Designing an antibody against transcription factor E

The target is the HTH TFE/IIEalpha-type domain of transcription factor E from Staphylothermus marinus: MYGEKAKKVLLHIIRSGGIVAEETLGKDIGMKSNEARKILQQLADEAILRYKTGRVGDKTLHLWILNIDQIE

The starting antibody Fv, with heavy (H:) and light (L:) chains each numbered sequentially: VH: QVQLVQSGAEVKKPGASVKVSCKGSGYTFTDYAIHWVRQAPGQRLEWIGEIDGYYGIRKYNQKFKGRVTLTVDISASTAYMELSSLRSEDTAVYYCARDAFSENAFYFDIWGQGTLVTVSS VL: DVVMTQSPLSLPVTPGEPASISCRSSQSLNRFERYTPLNWYLQKPGQSPQLLIYGVSNRASGVPDRFSGSGSGTDFTLKISRVEAEDVGVYYCMQDLTPPLTFGQGTKVEIK

All structures and binding effects described here are computed, and none has been measured.

What happens with H:Y55R/H:D99E/L:F32G? The starting antibody has no reliable placement on the target, so the old residues have no contacts to compare.

Result: Predicted binding is about the same. The placement stays uncertain, and the starting design remains the parent, the best design so far.

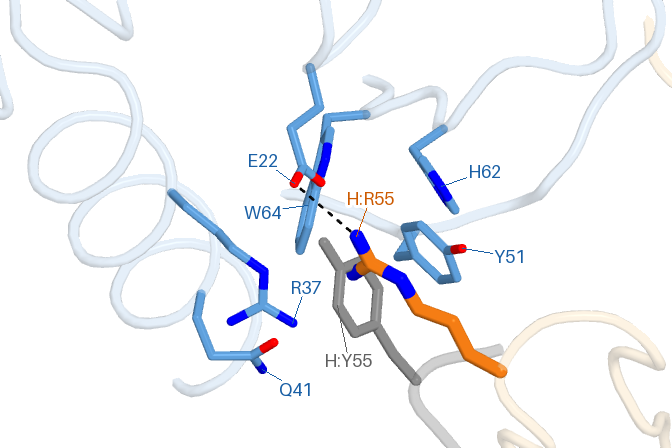
H:Y55R near target Glu22, Arg37 and Tyr51, with the old side chain gray, the new one orange and target residues blue. In every panel, a dashed line is a polar contact in that particular model; only those that persist from model to model count as bonds in the text.

What if the same unplaced parent receives H:D99E/H:F101Y/L:T98I?

Result: The calculation shows no real preference. The model still cannot settle on a pose, leaving no contacts to interpret.

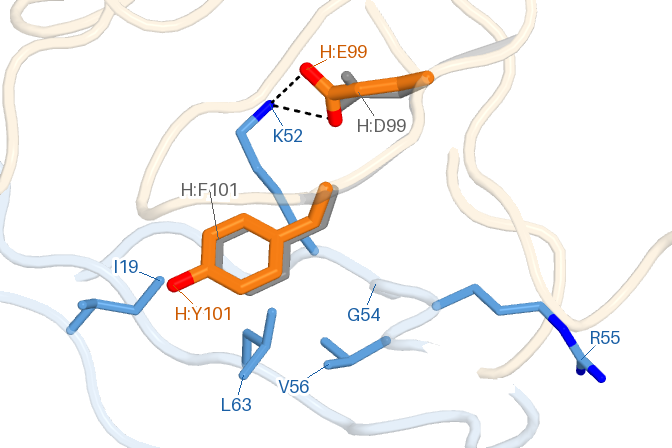
H:F101Y and H:D99E with target Lys52, Val56 and Leu63.

How does H:D99E/L:E33L/L:R34K fare? It lengthens an acid in CDR-H3 and, in CDR-L1, trades an acid for leucine and arginine for lysine. None of the old residues has a defined partner.

Result: The variant is predicted to bind better and becomes the parent. A pose emerges in which H:Glu99 forms a salt bridge with target Lys52 (target residues carry no prefix). L:Leu33 rests on Gly18, while L:Lys34 lies against Gly17 and Ile19 and shares a backbone hydrogen bond with Gly17. Leucine plausibly suits this uncharged loop better than glutamate, though no swap is isolated.

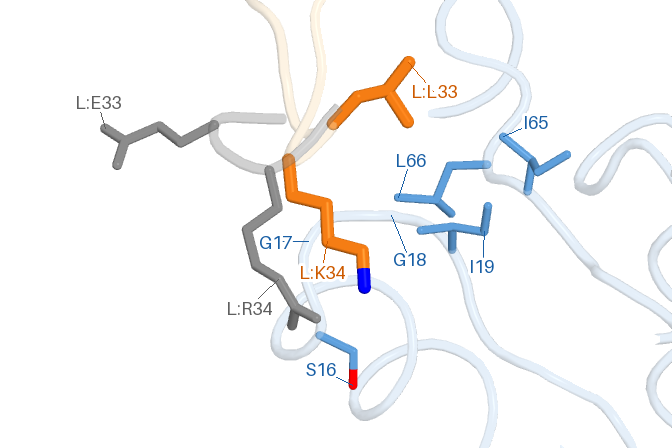
L:R34K and L:E33L with target Gly17, Gly18 and Ile19.

What does H:F101A do, removing a CDR-H3 ring that lies against Gly54, Val56 and Leu63?

Result: The modelled interaction gets much stronger, and the swap is kept. H:Ala101 touches Lys52 and forms a backbone hydrogen bond with Arg55, although H:Phe106 leaves Leu63 and L:Phe32 leaves Ile71. The ring probably kept the loop from settling against this target strand, so a side chain with several contacts may still be in the way.

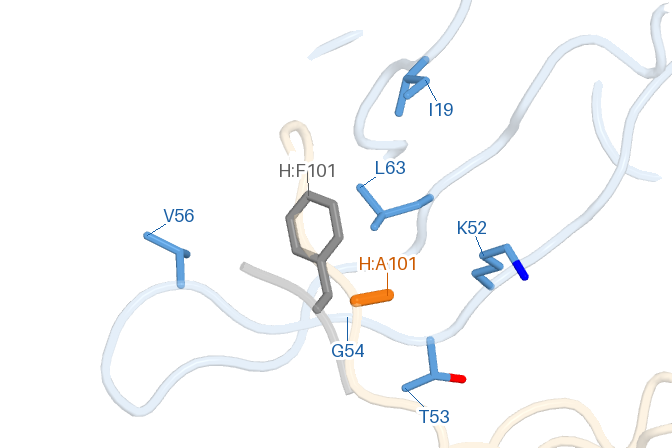
H:F101A with target Lys52, Gly54, Val56 and Leu63.

In CDR-H2, H:Tyr54 leans on His62. How does an acid compare, in H:Y54E?

Result: Predicted binding hardly changes, and the parent stays. The glutamate only grazes Tyr51, Thr53 and His62, suggesting that the ring contributes little.

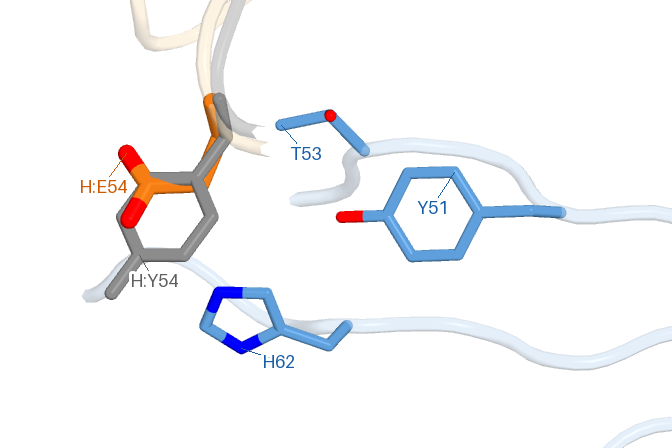
H:Y54E with target Tyr51, Thr53 and His62.

What follows from H:D31Q/H:Y55M/L:K34L? H:Asp31 in CDR-H1 forms a salt bridge with Arg55 and a hydrogen bond to Thr60. H:Tyr55 in CDR-H2 hydrogen-bonds to Glu22 and meets Tyr51 and Trp64, while L:Lys34 contacts Gly17 and Ile19.

Result: By the model, this variant is far less likely to bind. It has no dependable pose. Losing both the salt bridge and the tyrosine's ring and hydroxyl is a plausible cause, but the swaps cannot be judged separately.

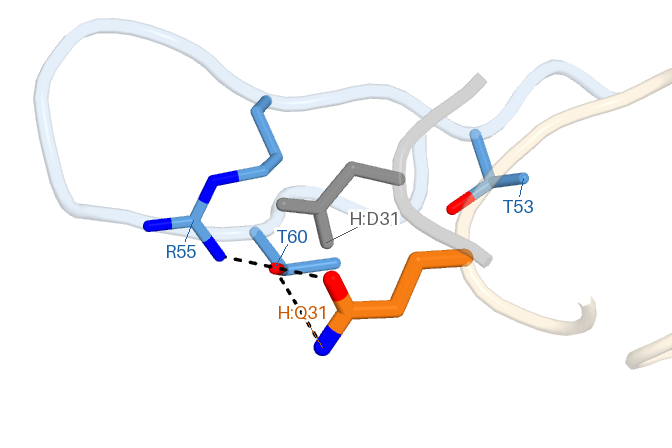
H:D31Q with target Thr53, Arg55 and Thr60.

What about H:D52I/H:I57Y/H:A101E? In CDR-H2, H:Asp52 and H:Ile57 both touch Tyr51, and the aspartate hydrogen-bonds to Thr53. H:Ala101 sits against Lys52 and bonds to the Arg55 backbone.

Result: The calculation strongly disfavors it. H:Ile52 and H:Tyr57 still reach Tyr51, but the aspartate's hydrogen bond is gone. H:Glu101 contacts Gly54 and the Arg55 backbone, while packing is lost between H:Glu99 and Lys52 and between CDR-H1 and Arg55. Together, the larger side chains may disturb the fit along the strand.

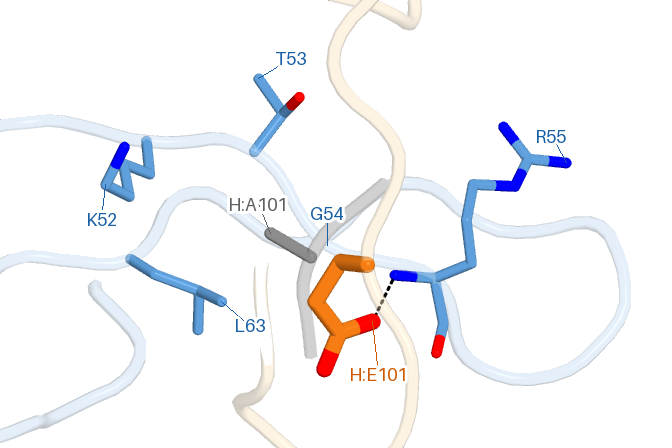
H:A101E with target Lys52, Gly54 and Arg55.

H:Glu103 in CDR-H3 rests against Ala21. What happens when H:E103V makes it hydrophobic?

Result: The swap is predicted to impair binding. Valine only brushes Ile19, Ala21, Leu61 and Leu63, and new light-chain contacts with Ile71 and Asp69 do not compensate. Reach may matter more here than matching the nonpolar surroundings.

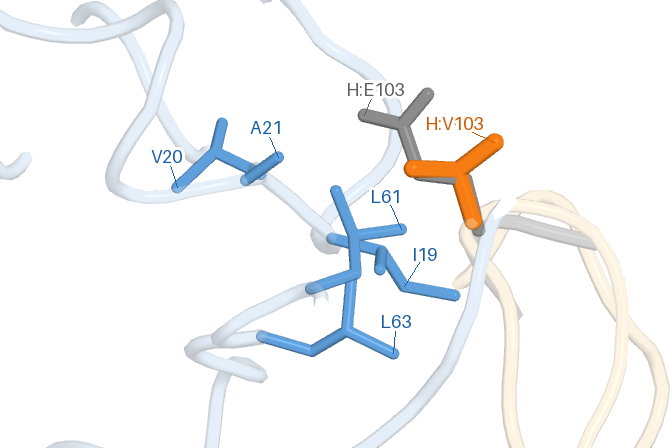
H:E103V with target Ile19, Ala21, Leu61 and Leu63.

How does H:S102T/L:F32K/L:K34R compare? H:Ser102 scarcely meets Arg55 and Leu63. In CDR-L1, L:Phe32 lies on Leu66 and Ile68 with a backbone bond to Gly18, and L:Lys34 contacts Gly17 and Ile19.

Result: The modelled interaction is about as strong as before, so the parent stays. H:Thr102 reaches Val56, L:Lys32 adds Ile71 and Glu72, and L:Arg34 bonds to the backbones of Ser16 and Ile19. Lost CDR-H1 packing against Arg55 may offset these gains.

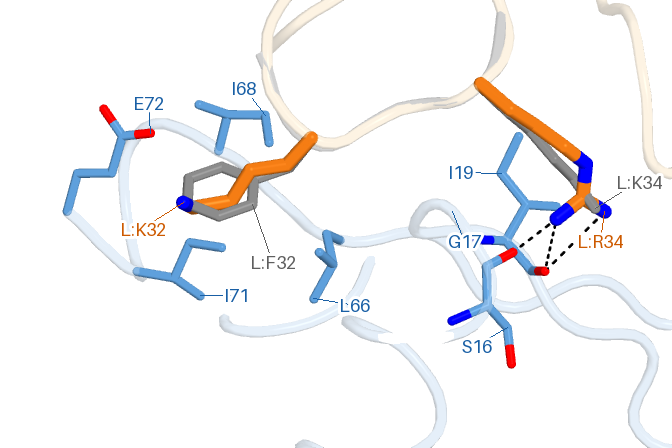
L:F32K and L:K34R with target Ser16, Ile19, Ile68 and Glu72.

What comes of H:K59L/H:S102Y/L:P99R? H:Lys59 skims Ala44, H:Ser102 skims Arg55 and Leu63, and L:Pro99 in CDR-L3 sits against Arg50.

Result: The variant is predicted to bind far worse, and the model can no longer place it reliably. An arginine beside Arg50 could be repelled, or the tyrosine could crowd CDR-H3, but without a pose both ideas are conjecture.

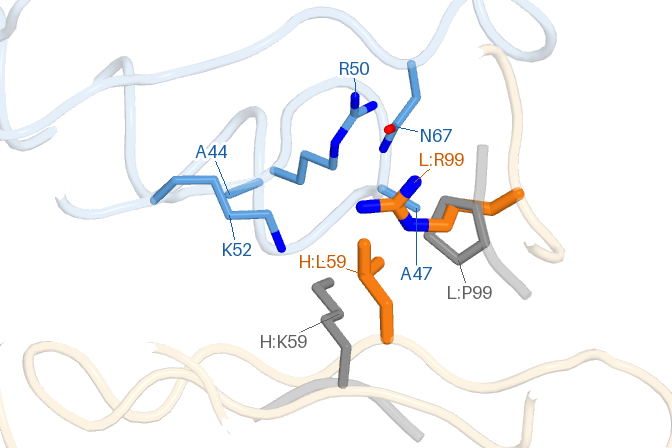
L:P99R and H:K59L with target Ala44, Arg50 and Lys52.

What does L:F32G do alone? The phenylalanine covers Leu66 and Ile68, and its backbone bonds to Gly18.

Result: The swap is predicted to improve binding and joins the parent. Glycine makes only glancing contact, but across the interface H:Asp31 gains backbone hydrogen bonds with Thr53 and Gly54, and H:Tyr32 meets Gly54. Arg55 loses its packing with H:Asp31 and its backbone bond to H:Ala101. A less bulky, more flexible CDR-L1 may let the whole antibody reseat.

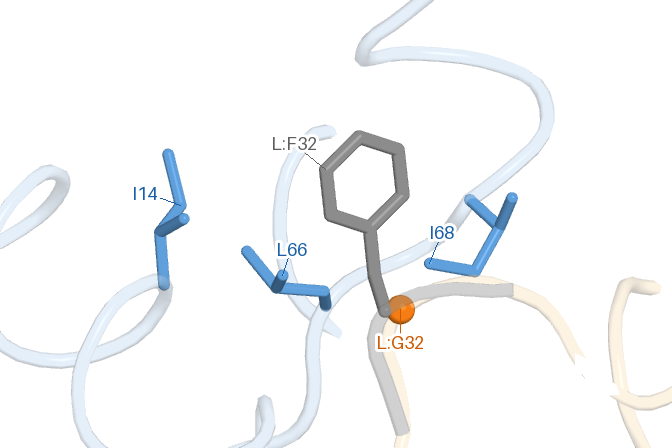
L:F32G with target Ile14, Leu66 and Ile68.

How does this parent respond to L:R31P/L:G32F/L:Y35F? L:Arg31 lies on Ile68 and forms a salt bridge with Glu72. L:Gly32 has little contact, and L:Tyr35 just reaches Ile19.

Result: The modelled interaction gets much weaker. L:Pro31 and L:Phe32 both meet Ile68 and Ile71, and L:Phe35 stays peripheral. The salt bridge disappears, as do the backbone bonds from H:Asp31 to Thr53 and Gly54. The lost charge and restored bulk may both contribute.

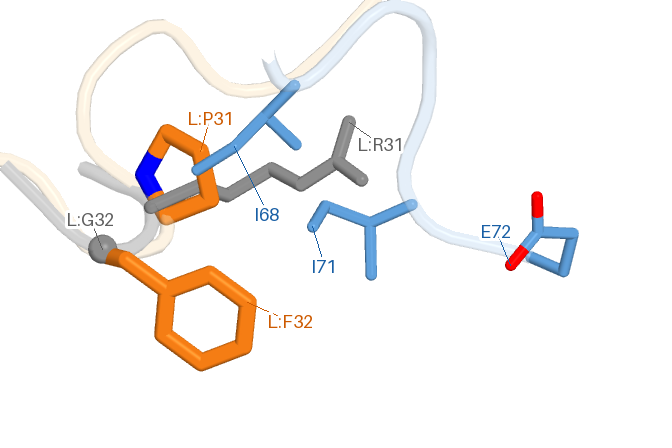
L:G32F and L:R31P with target Ile68, Ile71 and Glu72.

What is the effect of H:Y55R/H:A101Y/L:K34R? H:Tyr55 now hydrogen-bonds to Glu22 and Arg37 while nestling against Tyr51 and Trp64. H:Ala101 touches Lys52, and L:Lys34 bonds to the backbones of Gly17 and Ile19.

Result: This combination is heavily disfavored by the calculation. H:Arg55 pairs with Glu22, but sits near the like charge of Arg37 and gives up Tyr51 and Trp64. H:Tyr101 occupies the old phenylalanine site on Gly54, Val56 and Leu63, and H:Asp31 again loses its backbone bonds. L:Arg34 adds a bond to Ser16. Repulsion and crowding from the heavy-chain swaps are the likely causes.

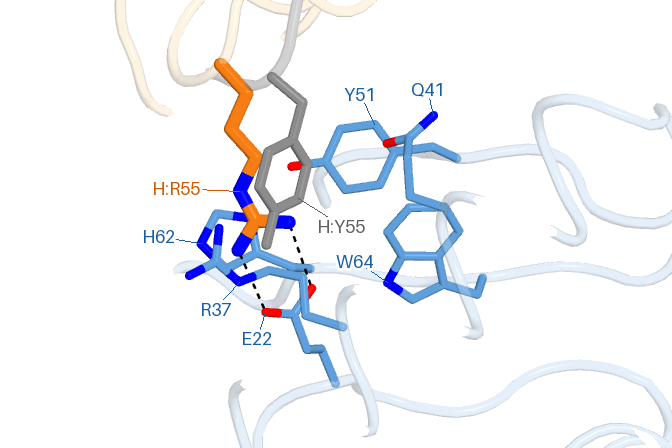
H:Y55R with target Glu22, Arg37, Tyr51 and Trp64.

What does L:K34R do by itself, replacing the lysine that lies along Gly17 and Ile19?

Result: Predicted binding is essentially unchanged, and lysine stays. Arginine keeps those contacts and adds a hydrogen bond to the Ser16 backbone. Either long, basic residue seems to serve, which points to the heavy-chain swaps as the previous variant's problem.

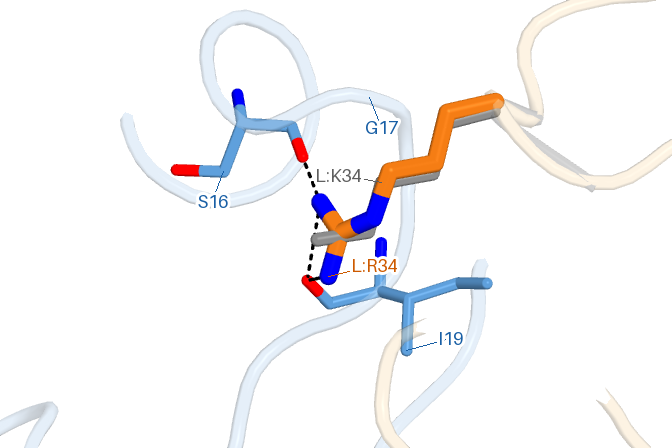
L:K34R with target Ser16, Gly17 and Ile19.

What happens with the smaller side chains of H:Y54N/H:E103S/L:L97V? H:Tyr54 touches His62 and H:Glu103 touches Ala21. L:Leu97 in CDR-L3 rests on Ile68 and makes a backbone hydrogen bond to Arg50.

Result: The variant is predicted to bind worse. H:Asn54 hydrogen-bonds to Tyr51 and His62, but H:Ser103 loses Ala21. L:Val97 keeps the Arg50 bond, yet both it and L:Leu33 lose Ile68. Shorter reach at H:103 and L:97 is a reasonable explanation, though their shares are unknown.

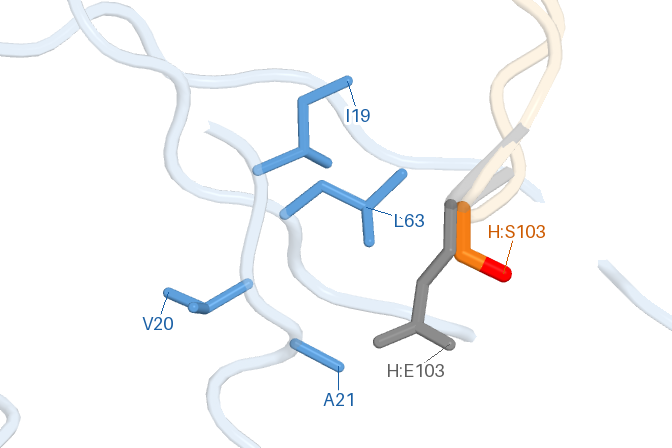
H:E103S with target Ile19, Ala21 and Leu63.

The best design overall carries H:D99E/H:F101A/L:F32G/L:E33L/L:R34K and is predicted to bind far better than the start.

Its sequence: VH: QVQLVQSGAEVKKPGASVKVSCKGSGYTFTDYAIHWVRQAPGQRLEWIGEIDGYYGIRKYNQKFKGRVTLTVDISASTAYMELSSLRSEDTAVYYCAREAASENAFYFDIWGQGTLVTVSS VL: DVVMTQSPLSLPVTPGEPASISCRSSQSLNRGLKYTPLNWYLQKPGQSPQLLIYGVSNRASGVPDRFSGSGSGTDFTLKISRVEAEDVGVYYCMQDLTPPLTFGQGTKVEIK

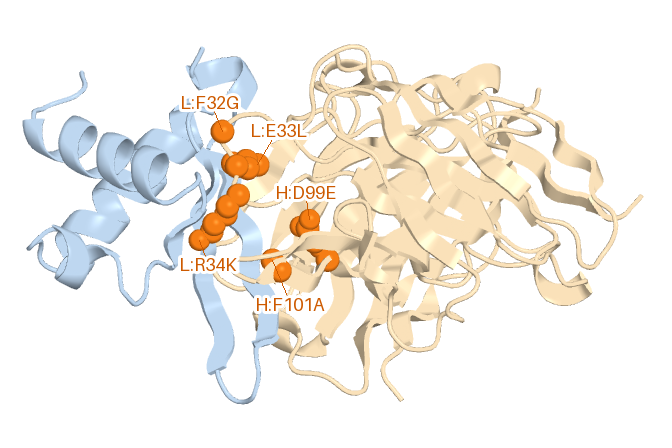
The final complex, with the target pale blue, the antibody pale orange and side chains that differ from the start as orange spheres.

The predictions favor a binder that meets the target's basic strand with acids: H:Asp31 at Arg55, H:Glu99 at Lys52, and L:Asp96 at Arg50 and Lys52, although L:Asp96 is never varied. The preferred interface also keeps H:Tyr55, whose ring and hydroxyl suit the patch of Tyr51, Trp64, Glu22 and Arg37, and a side chain at H:103 long enough to reach Ala21. On the light chain, it places leucines at L:33 and L:97 against Ile68, L:Arg31 beside Glu72, L:Pro99 on Arg50, and lysine or arginine at L:34 along Gly17 and Ile19. Several of these preferences rest only on combined swaps, while H:54 appears tolerant.

The clearest predicted gains from single swaps come from small residues, alanine at H:101 and glycine at L:32. The calculations argue against aromatic rings at those positions and against shortening H:Glu103. More tentatively, they argue against removing salt bridges or placing positive charge beside target Arg37 or Arg50.